Fitting a nanobody to the ribosomal protein bS6

The surface covered here is a mixed one. Strands offer a greasy, partly aromatic patch edged with lysines, a helix beside them adds oily side chains plus a glutamate and an arginine, and a loop with a tyrosine and a proline forms one border. It belongs to bS6, a protein of the small ribosomal subunit, from Sediminispirochaeta; the sequence shown may be only one domain of it. The binder is a nanobody, a single antibody domain that makes contact through three loops, CDR1 to CDR3. Everything below, structures and outcomes alike, is computed; none of it was measured in a lab.

Target sequence: MRTYELTTIFKMSDEEFSKGKEFVSAELEKAGATIKSQEDKGIREFAYPIKKEKRGRYLYLETELNPAKVIDLERAFLLSDSVLKFLFVKKES
Starting nanobody: QVQLVESGGGSVQPGGSLRLSCVVSGYTSSIRYIGWFRQVPGKGLEWVSGINLSLGSTYYADSVKGRFTISQDNAKNTVYLQMNSLKPEDTAMYYCAADPFMTIDADGFDYWGKGTQVTVSS

This is the structural model for those sequences.
């Protein structure tokens, strides 16, 4: 098990943000991850529109999971219409 | 300030191989994902491959999986795309793109190279 910082970016509407957040939480749970913390970082403007969106709503998470599961999560997020962008980064101890 | 320079394009016969390079200069700590895209004139950009520079994880479009390999050399600030078993349908202008975050949507990338041409023909 290792701790990761996960930034996820969603469409701005409350409905789309809630849907995306539920999707991310479900995928993390499926991978056996523990969500240590999460923080709604608010809305930020993109340099270019993403899926016709000019801004996105950012959710920052600290999560603990098996490193072998990260690639499956990244693949699921890349294929999702609910997640505009994301990034896993290893957290230093 | 971030600049991306592709190289390694050229002409090759079907079944041949090429290795593309993407050199990242002016790099800041915010760049954590490199993607390769390709474009046939008159068509949209197609995502080909990507690499999470922080974790080293790699991703491929189904059309290139098993034939293309993306890799990085952090000492040289370079990402490579090794293209094997090339087909005529791989003919395109190839671009590398950089962003703080992962996506397959070309519109989601902040920084782009100028492209390198790959031509596969007999």
């Amino acid at each position: 098990m290792r701790t990761y910082e996960l930034t996820t970016i969603f469409k701005m509407s409350d409905e789309e943000f809630s849907k995306g957040k539920e999707f991310v939480s479900a995928e993390l749970e499926k991978a056996g991850a523990t969500i240590k913390s999460q923080e709604d970082k608010g809305i930020r403007e993109f340099a270019y529109p993403i899926k016709k969106e000019k801004r996105g709503r950012y959710l920052y998470l600290e999560t603990e999971l098996n490193p072998a599961k990260v690639i499956d999560l990244e693949r699921a997020f890349l294929l999702s219409d609910s997640v505009l962008k994301f990034l896993f980064v290893k957290k230093e101890s | 300030q971030v600049q991306l320079v592709e190289s390694g394009g050229g002409s090759v016969q079907p079944g041949g191989s090429l290795r593309l390079s993407c050199v990242v200069s002016g790099y800041t700590s915010s760049i954590r994902y490199i993607g390769w895209f390709r474009q046939v004139p008159g068509k949209g950009l197609e995502w080909v491959s990507g690499i999470n520079l922080s974790l080293g994880s790699t991703y491929y479009a189904d059309s290139v999986k098993g034939r293309f390999t993306i890799s990085q050399d952090n000492a040289k600030n370079t990402v490579y795309l090794q293209m094997n078993s090339l087909k005529p349908e791989d003919t395109a202008m190839y671009y590398c793109a950089a962003d703080p975050f992962m996506t397959i949507d070309a519109d989601g990338f902040d920084y782009w190279g100028k492209g390198t041409q790959v031509t596969v023909s007999s």

Residues are numbered sequentially along each chain, not by an antibody scheme. In the starting model, F101 in CDR3 reaches deepest into the greasy patch, touching the target's T7, I9, Y58, K85, F86 and L87. Beside it, M102 packs against the target's E74, L78, F86 and L87, while D99 forms a salt bridge with the target's K85. From CDR2, N52, S57 and Y59 all hydrogen-bond to the target's E74, and L55 rests on its Y4, F88 and K90. Each mutant below is compared with the best design so far, and takes its place only if predicted to bind better.

The first mutant is F109->Y, late in CDR3, where the phenylalanine only grazes the target's Y48. Here's my read on F109->Y: probably a loss in predicted affinity. The model finds no dependable placement for this mutant, so there are no new contacts to read. The edit adds just one hydroxyl, which may sit poorly in a spot that held a purely greasy ring.

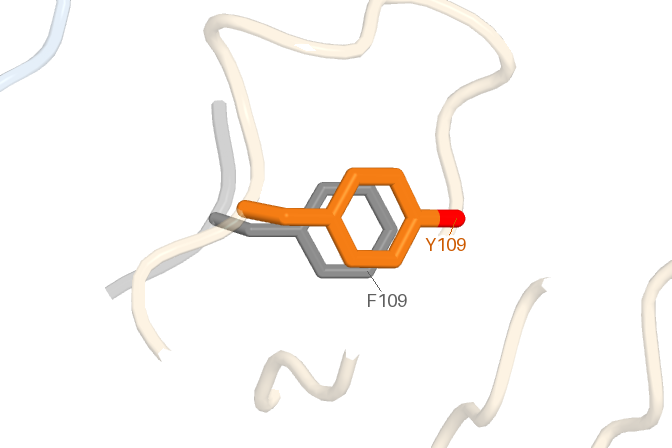
F109->Y in close-up, old side chain in gray and new one in orange, with no target residue (these are drawn in blue) close enough to appear. Here and below, any dashes link polar atoms that lie close in one sampled model; the text counts only contacts that most of the models share.

Next is N52->R in CDR2. The asparagine hydrogen-bonds to the target's E74 and to the backbone of its F88. In the best design so far, this replacement looks inconsequential for predicted binding. R52 forms a salt bridge with E74, packs on L87 and keeps the bond to F88's backbone, but the binder's L55 loses its contacts with Y4, F88 and K90. The gain and the loss plausibly cancel.

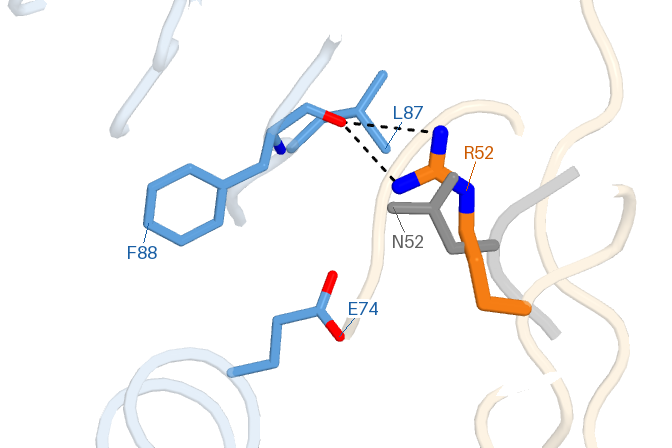
N52->R in close-up, with the target's E74, L87 and F88.

A double mutant follows, T58->V/P100->W. T58 in CDR2 brushes the target's I71, and P100 in CDR3 brushes its L87. The predicted verdict for binding is no change. W100 now packs properly on L87 and S57 gains contact with I71, yet N52 loses its bond to F88's backbone and L55 lets go of Y4 and F88. Again, new greasy contact seems to be paid for elsewhere.

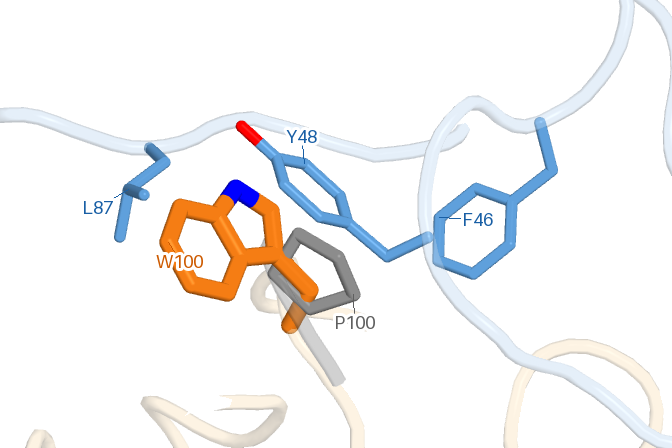
P100->W in close-up, with the target's F46, Y48 and L87.

T58->V appears again in T58->V/F101->D, which also alters the phenylalanine at the heart of the greasy patch. This pair pushes predicted binding sharply downward, and the model has no reliable pose to offer. T58->V made no difference alongside P100->W, so F101->D is the likelier culprit: a charged side chain is a poor substitute for a ring among mostly oily neighbors.

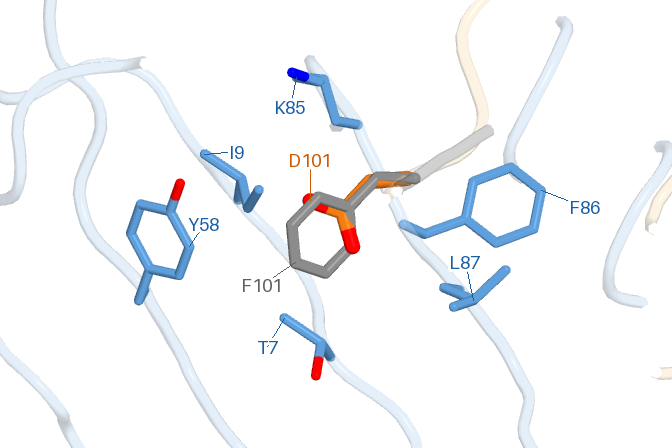
F101->D in close-up, with the target's T7, I9, Y58, K85, F86 and L87.

N52->Y returns to the asparagine that bonds to the target's E74 and F88 backbone. If it were made, binding would probably be badly compromised, according to the prediction. No trustworthy pose emerges. Size alone is an unlikely reason, since the long arginine was tolerated here; tyrosine may simply be unable to replace the polar contacts that asparagine and arginine both make.

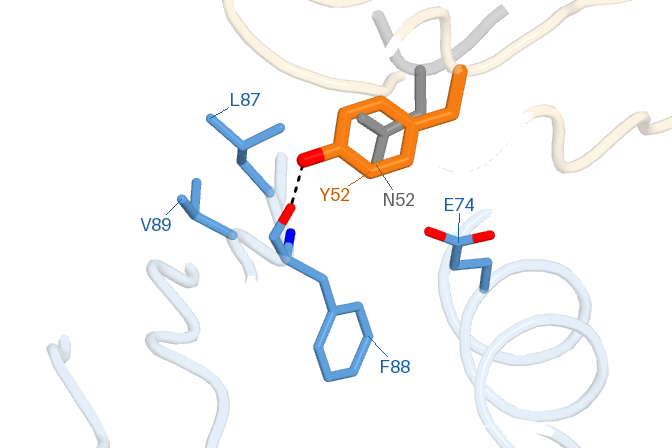
N52->Y in close-up, with the target's E74, L87, F88 and V89.

T58->Q tests the CDR2 threonine by itself, at a position that only skims the target's I71. The predicted effect on binding: unchanged relative to the best design so far. Q58 skims I71 just as threonine did, and the one loss is F101's contact with the target's Y58. A side chain with so little contact probably has little to lose.

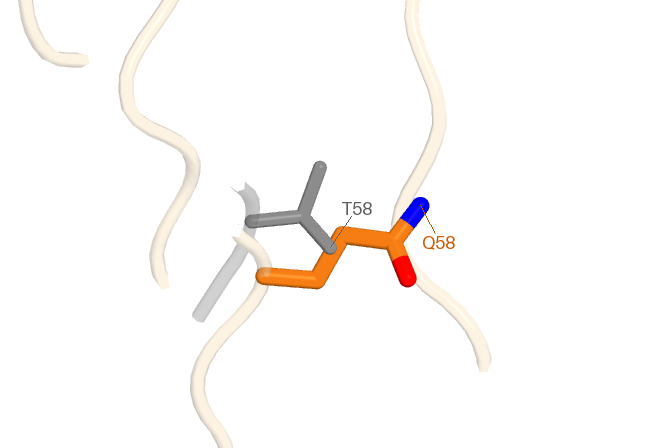
T58->Q in close-up, with no target residue near enough to be drawn.

D107->L is in CDR3, where the aspartate lies near the target's Y48, P49 and I50 without settling on any of them. My read is a probable loss in predicted affinity. The mutant has no dependable pose, so the contacts cannot say why. Trading a charge for an oily side chain at a lightly touched edge may be part of it.

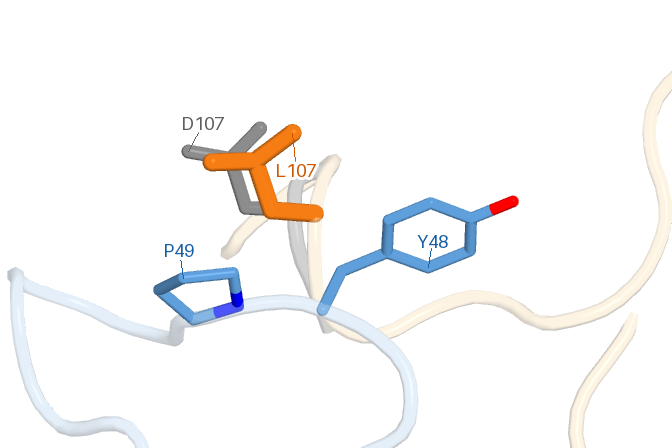
D107->L in close-up, with the target's Y48 and P49.

R32->Y changes the one CDR1 residue that packs on the target, against L87. The replacement seems unfavorable to predicted binding. Y32 still packs on L87, so the listed contacts don't account for the drop; the loss of arginine's positive charge is one possibility.

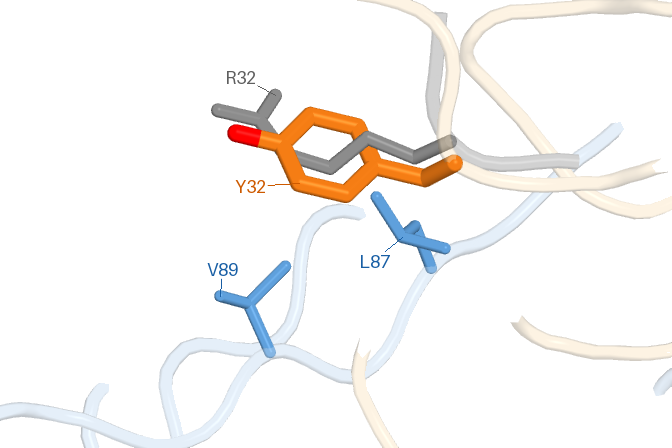
R32->Y in close-up, with the target's L87 and V89.

L55->F/F101->I alters two greasy anchors together: L55, which lies on the target's Y4, F88 and K90, and F101 in its patch of T7, I9, Y58, K85, F86 and L87. The verdict is a severe predicted impairment, again without a usable pose. The two effects can't be separated, though isoleucine is smaller than phenylalanine and has no aromatic ring to offer the patch.

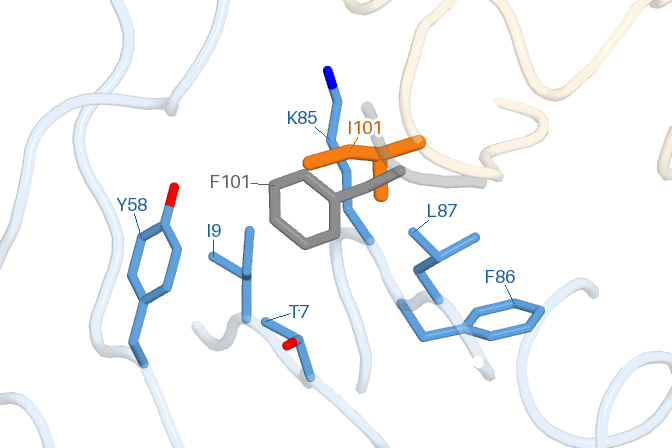
F101->I in close-up, with the target's T7, I9, Y58, K85, F86 and L87.

D110->R reverses a charge near the end of CDR3, where the aspartate only grazes the target's A47 and Y48. Basically, it pushes predicted binding nowhere. R110 packs on Y48, and D99 gains a hydrogen bond to that same tyrosine, but N52 loses F88's backbone and F101 loses Y58. Those changes plausibly balance.

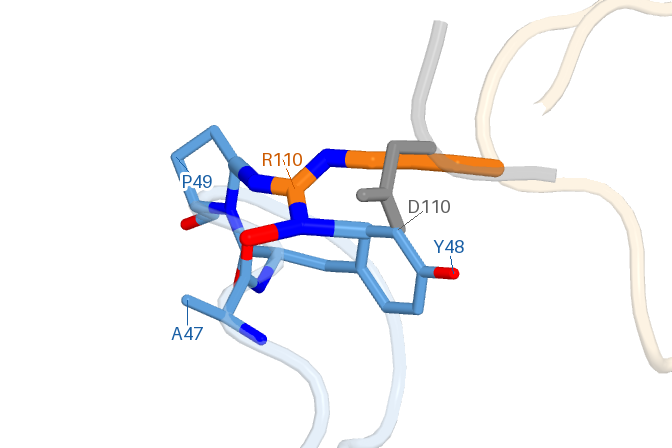
D110->R in close-up, with the target's A47, Y48 and P49.

Y33->F takes a hydroxyl off a CDR1 tyrosine that has no steady contact with the target. Binding would probably be improved, by prediction, so F33 is carried forward into the best design so far. It too has no steady contact, and the only listed change is that F101 no longer packs on the target's Y58. Nothing at the interface explains the gain.

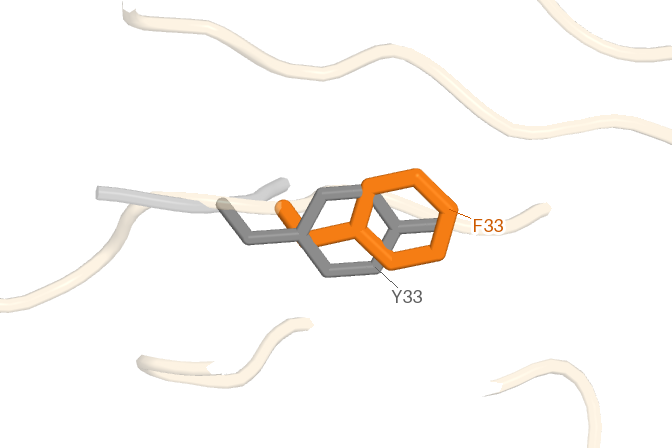
Y33->F in close-up, with no target residue near enough to be drawn.

L55->Y revisits the CDR2 leucine, which in this new background packs only on the target's K90. The mutant's predicted binding is unchanged. Y55 swaps that packing for a hydrogen bond to F88's backbone, and the binder's Y111 now packs on the target's Y48. One modest contact seems to have replaced another.

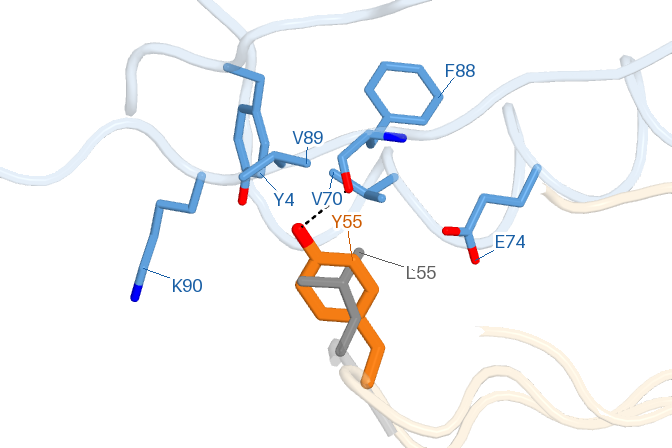
L55->Y in close-up, with the target's Y4, V70, E74, F88, V89 and K90.

F101->Y keeps a ring in the greasy patch, here formed by the target's T7, I9, K85, F86 and L87, and adds a hydroxyl. My read is probably no real difference in predicted affinity. Y101 packs on the same five residues, while L55 loses K90. An aromatic ring appears to be what matters here, with or without the hydroxyl.

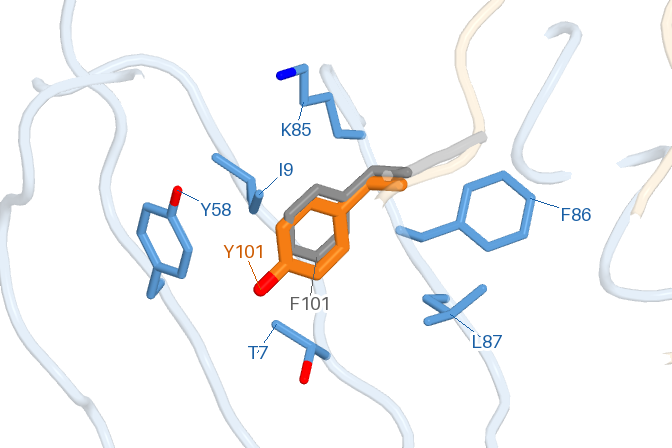
F101->Y in close-up, with the target's T7, I9, Y58, K85, F86 and L87.

R32->K/T103->D pairs CDR1 with CDR3. R32 packs on the target's L87; T103 packs on its K85 and hydrogen-bonds to the backbone of its L84. Placed in the best design so far, the pair looks highly unfavorable to predicted binding. K32 still packs on L87 and D103 on K85, but the bond to L84 is gone. That loss may contribute, although neither edit was tried alone.

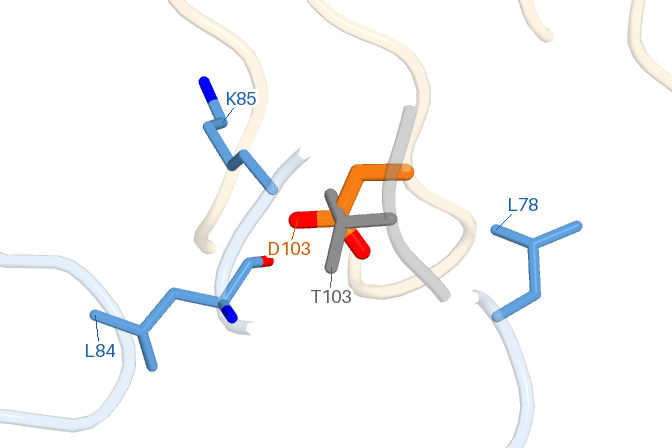
T103->D in close-up, with the target's L78, L84 and K85.

D110->K puts a different positive charge where the aspartate merely skims the target's Y48 and K85. The predicted verdict is no change. K110 packs on Y48, and its backbone hydrogen-bonds to that residue, while L55 gives up K90. As with arginine, extra contact at this edge brings no visible benefit.

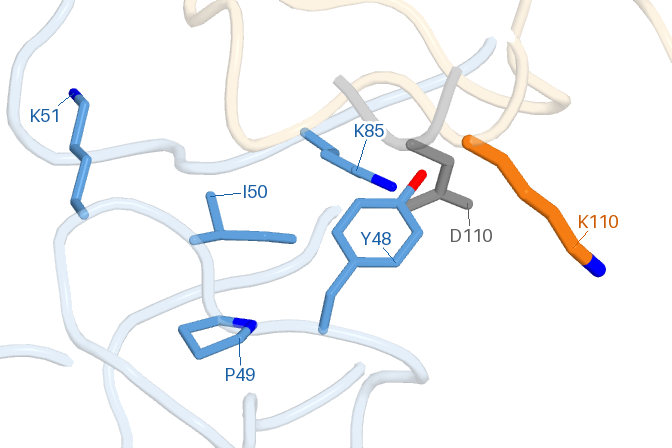
D110->K in close-up, with the target's Y48, P49, I50, K51 and K85.

S57->G/P100->E joins a CDR2 edit to a CDR3 one. S57 packs on the target's I71 and hydrogen-bonds to its E74, and P100 brushes L87. This pair pushes predicted binding strongly upward, and both replacements are carried forward. The contacts don't explain it: G57 only brushes I71, the bond to E74 is lost, and E100 touches L87 as lightly as proline did. Nor can the credit be divided between the two.

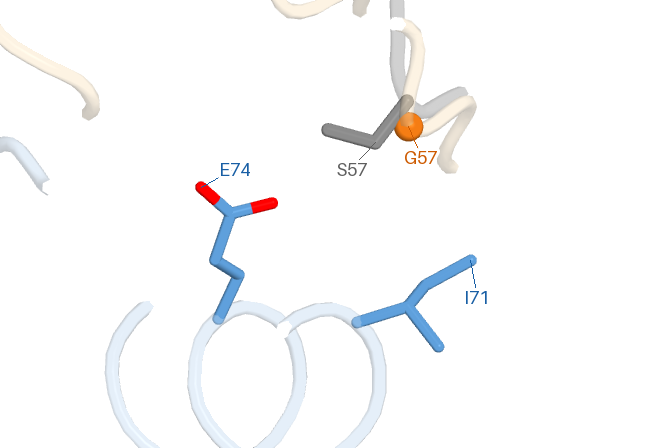
S57->G in close-up, with the target's I71 and E74.

Y59->H alters a CDR2 tyrosine that packs on the target's I71, E74, R75 and L78 and hydrogen-bonds to E74. Predicted binding is improved relative to the best design so far, and H59 is carried forward. Histidine keeps every one of those contacts. Nearby, the binder's D62 gains a salt bridge with R75 and M102 adds packing on L87, either of which could help.

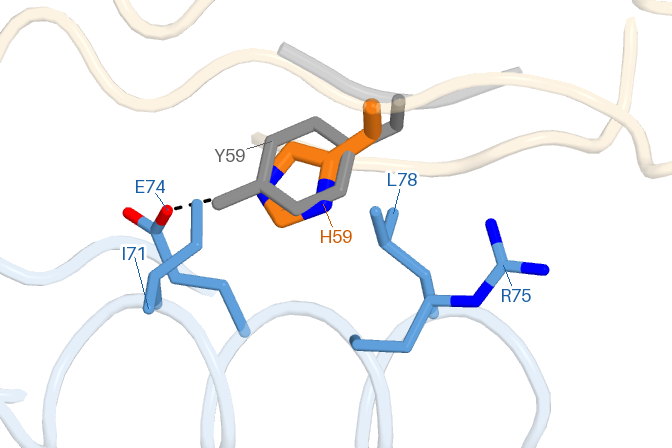
Y59->H in close-up, with the target's I71, E74, R75 and L78.

H59->Y/M102->N restores that tyrosine and also changes M102, which packs on the target's E74, L78, F86 and L87 and shares a backbone hydrogen bond with F86. If both were made, predicted binding would probably be heavily compromised. The D62 salt bridge disappears. N102 keeps the backbone bond and gains one to E74, but no longer packs on L78 or L87. Since the fall is large, lost greasy contact at 102 probably adds to the cost of undoing H59.

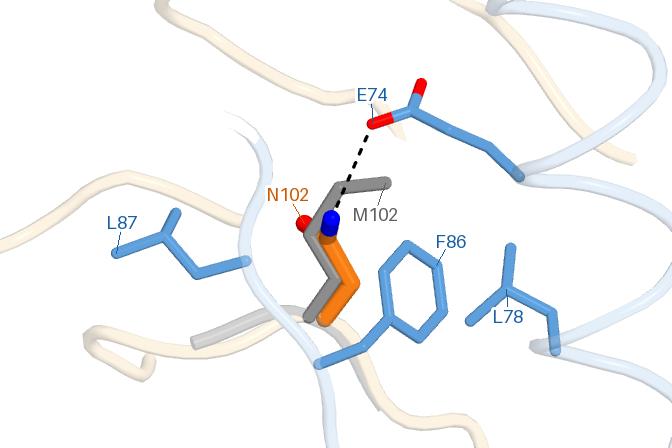
M102->N in close-up, with the target's E74, L78, F86 and L87.

G57->R/D99->E puts a long, charged side chain where G57 brushes the target's I71 and E74, and lengthens the acid that pairs with its K85. The pair is predicted to impair binding severely. E99 keeps the salt bridge, and R57 packs on E74 and bonds to the backbone of P67, while H59 loses its packing on R75. The retained and added contacts give no clear reason for so large a drop.

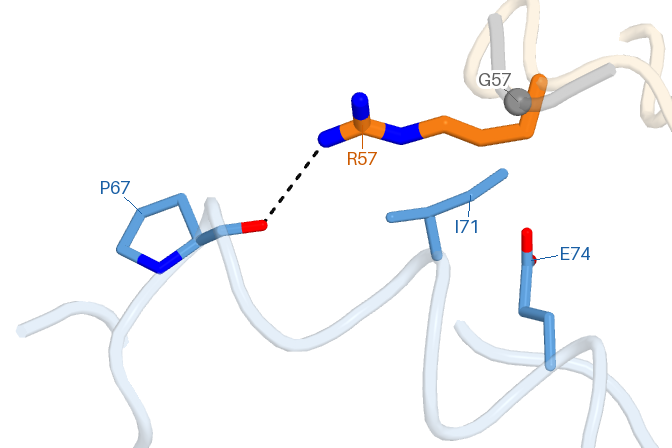
G57->R in close-up, with the target's P67, I71 and E74.

The best design overall therefore carries Y33->F, S57->G, P100->E and Y59->H, and is predicted to bind far better than the starting nanobody.

Final nanobody: QVQLVESGGGSVQPGGSLRLSCVVSGYTSSIRFIGWFRQVPGKGLEWVSGINLSLGGTHYADSVKGRFTISQDNAKNTVYLQMNSLKPEDTAMYYCAADEFMTIDADGFDYWGKGTQVTVSS

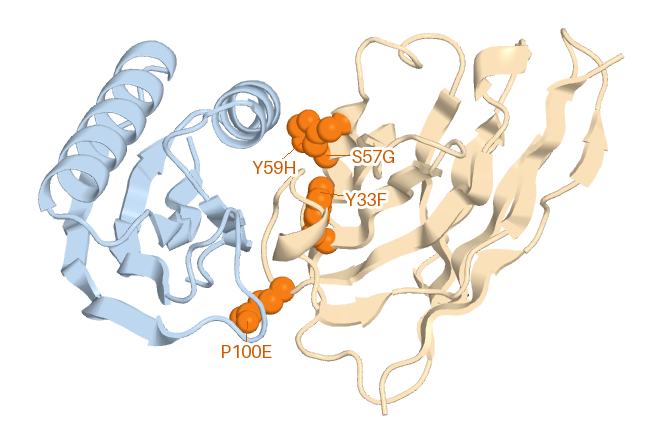
The whole final complex, target in pale blue and binder in pale orange, with the side chains that differ from the start as orange spheres.

What does this target want from a binder? The predictions favor an aromatic side chain at 101, set into the patch around the target's T7, I9, K85, F86 and L87. Phenylalanine and tyrosine serve equally; aspartate and isoleucine appeared only in failing pairs. Next to it, a greasy methionine at 102 looks worth keeping, though asparagine was tested only together with H59->Y.

Around the target's E74 and R75, they favor polar groups that can also pack: histidine over tyrosine at 59, and asparagine or arginine, but not tyrosine, at 52. An acid at 99 faces K85, and threonine at 103 reaches L84's backbone; changes to either failed only in company, so their own weight is uncertain. Arginine at 32 is preferred to tyrosine, and lysine there is unresolved.

Phenylalanine at 33 helps for reasons the contacts don't show, as does the joint choice of glycine at 57 and glutamate at 100. Positions 58 and 110 tolerate change, and 55 accepts leucine or tyrosine. The predictions advise against a charge in the greasy patch, against disturbing D107 or F109, and against judging a replacement by its new contacts alone, since several gained contacts without any predicted benefit.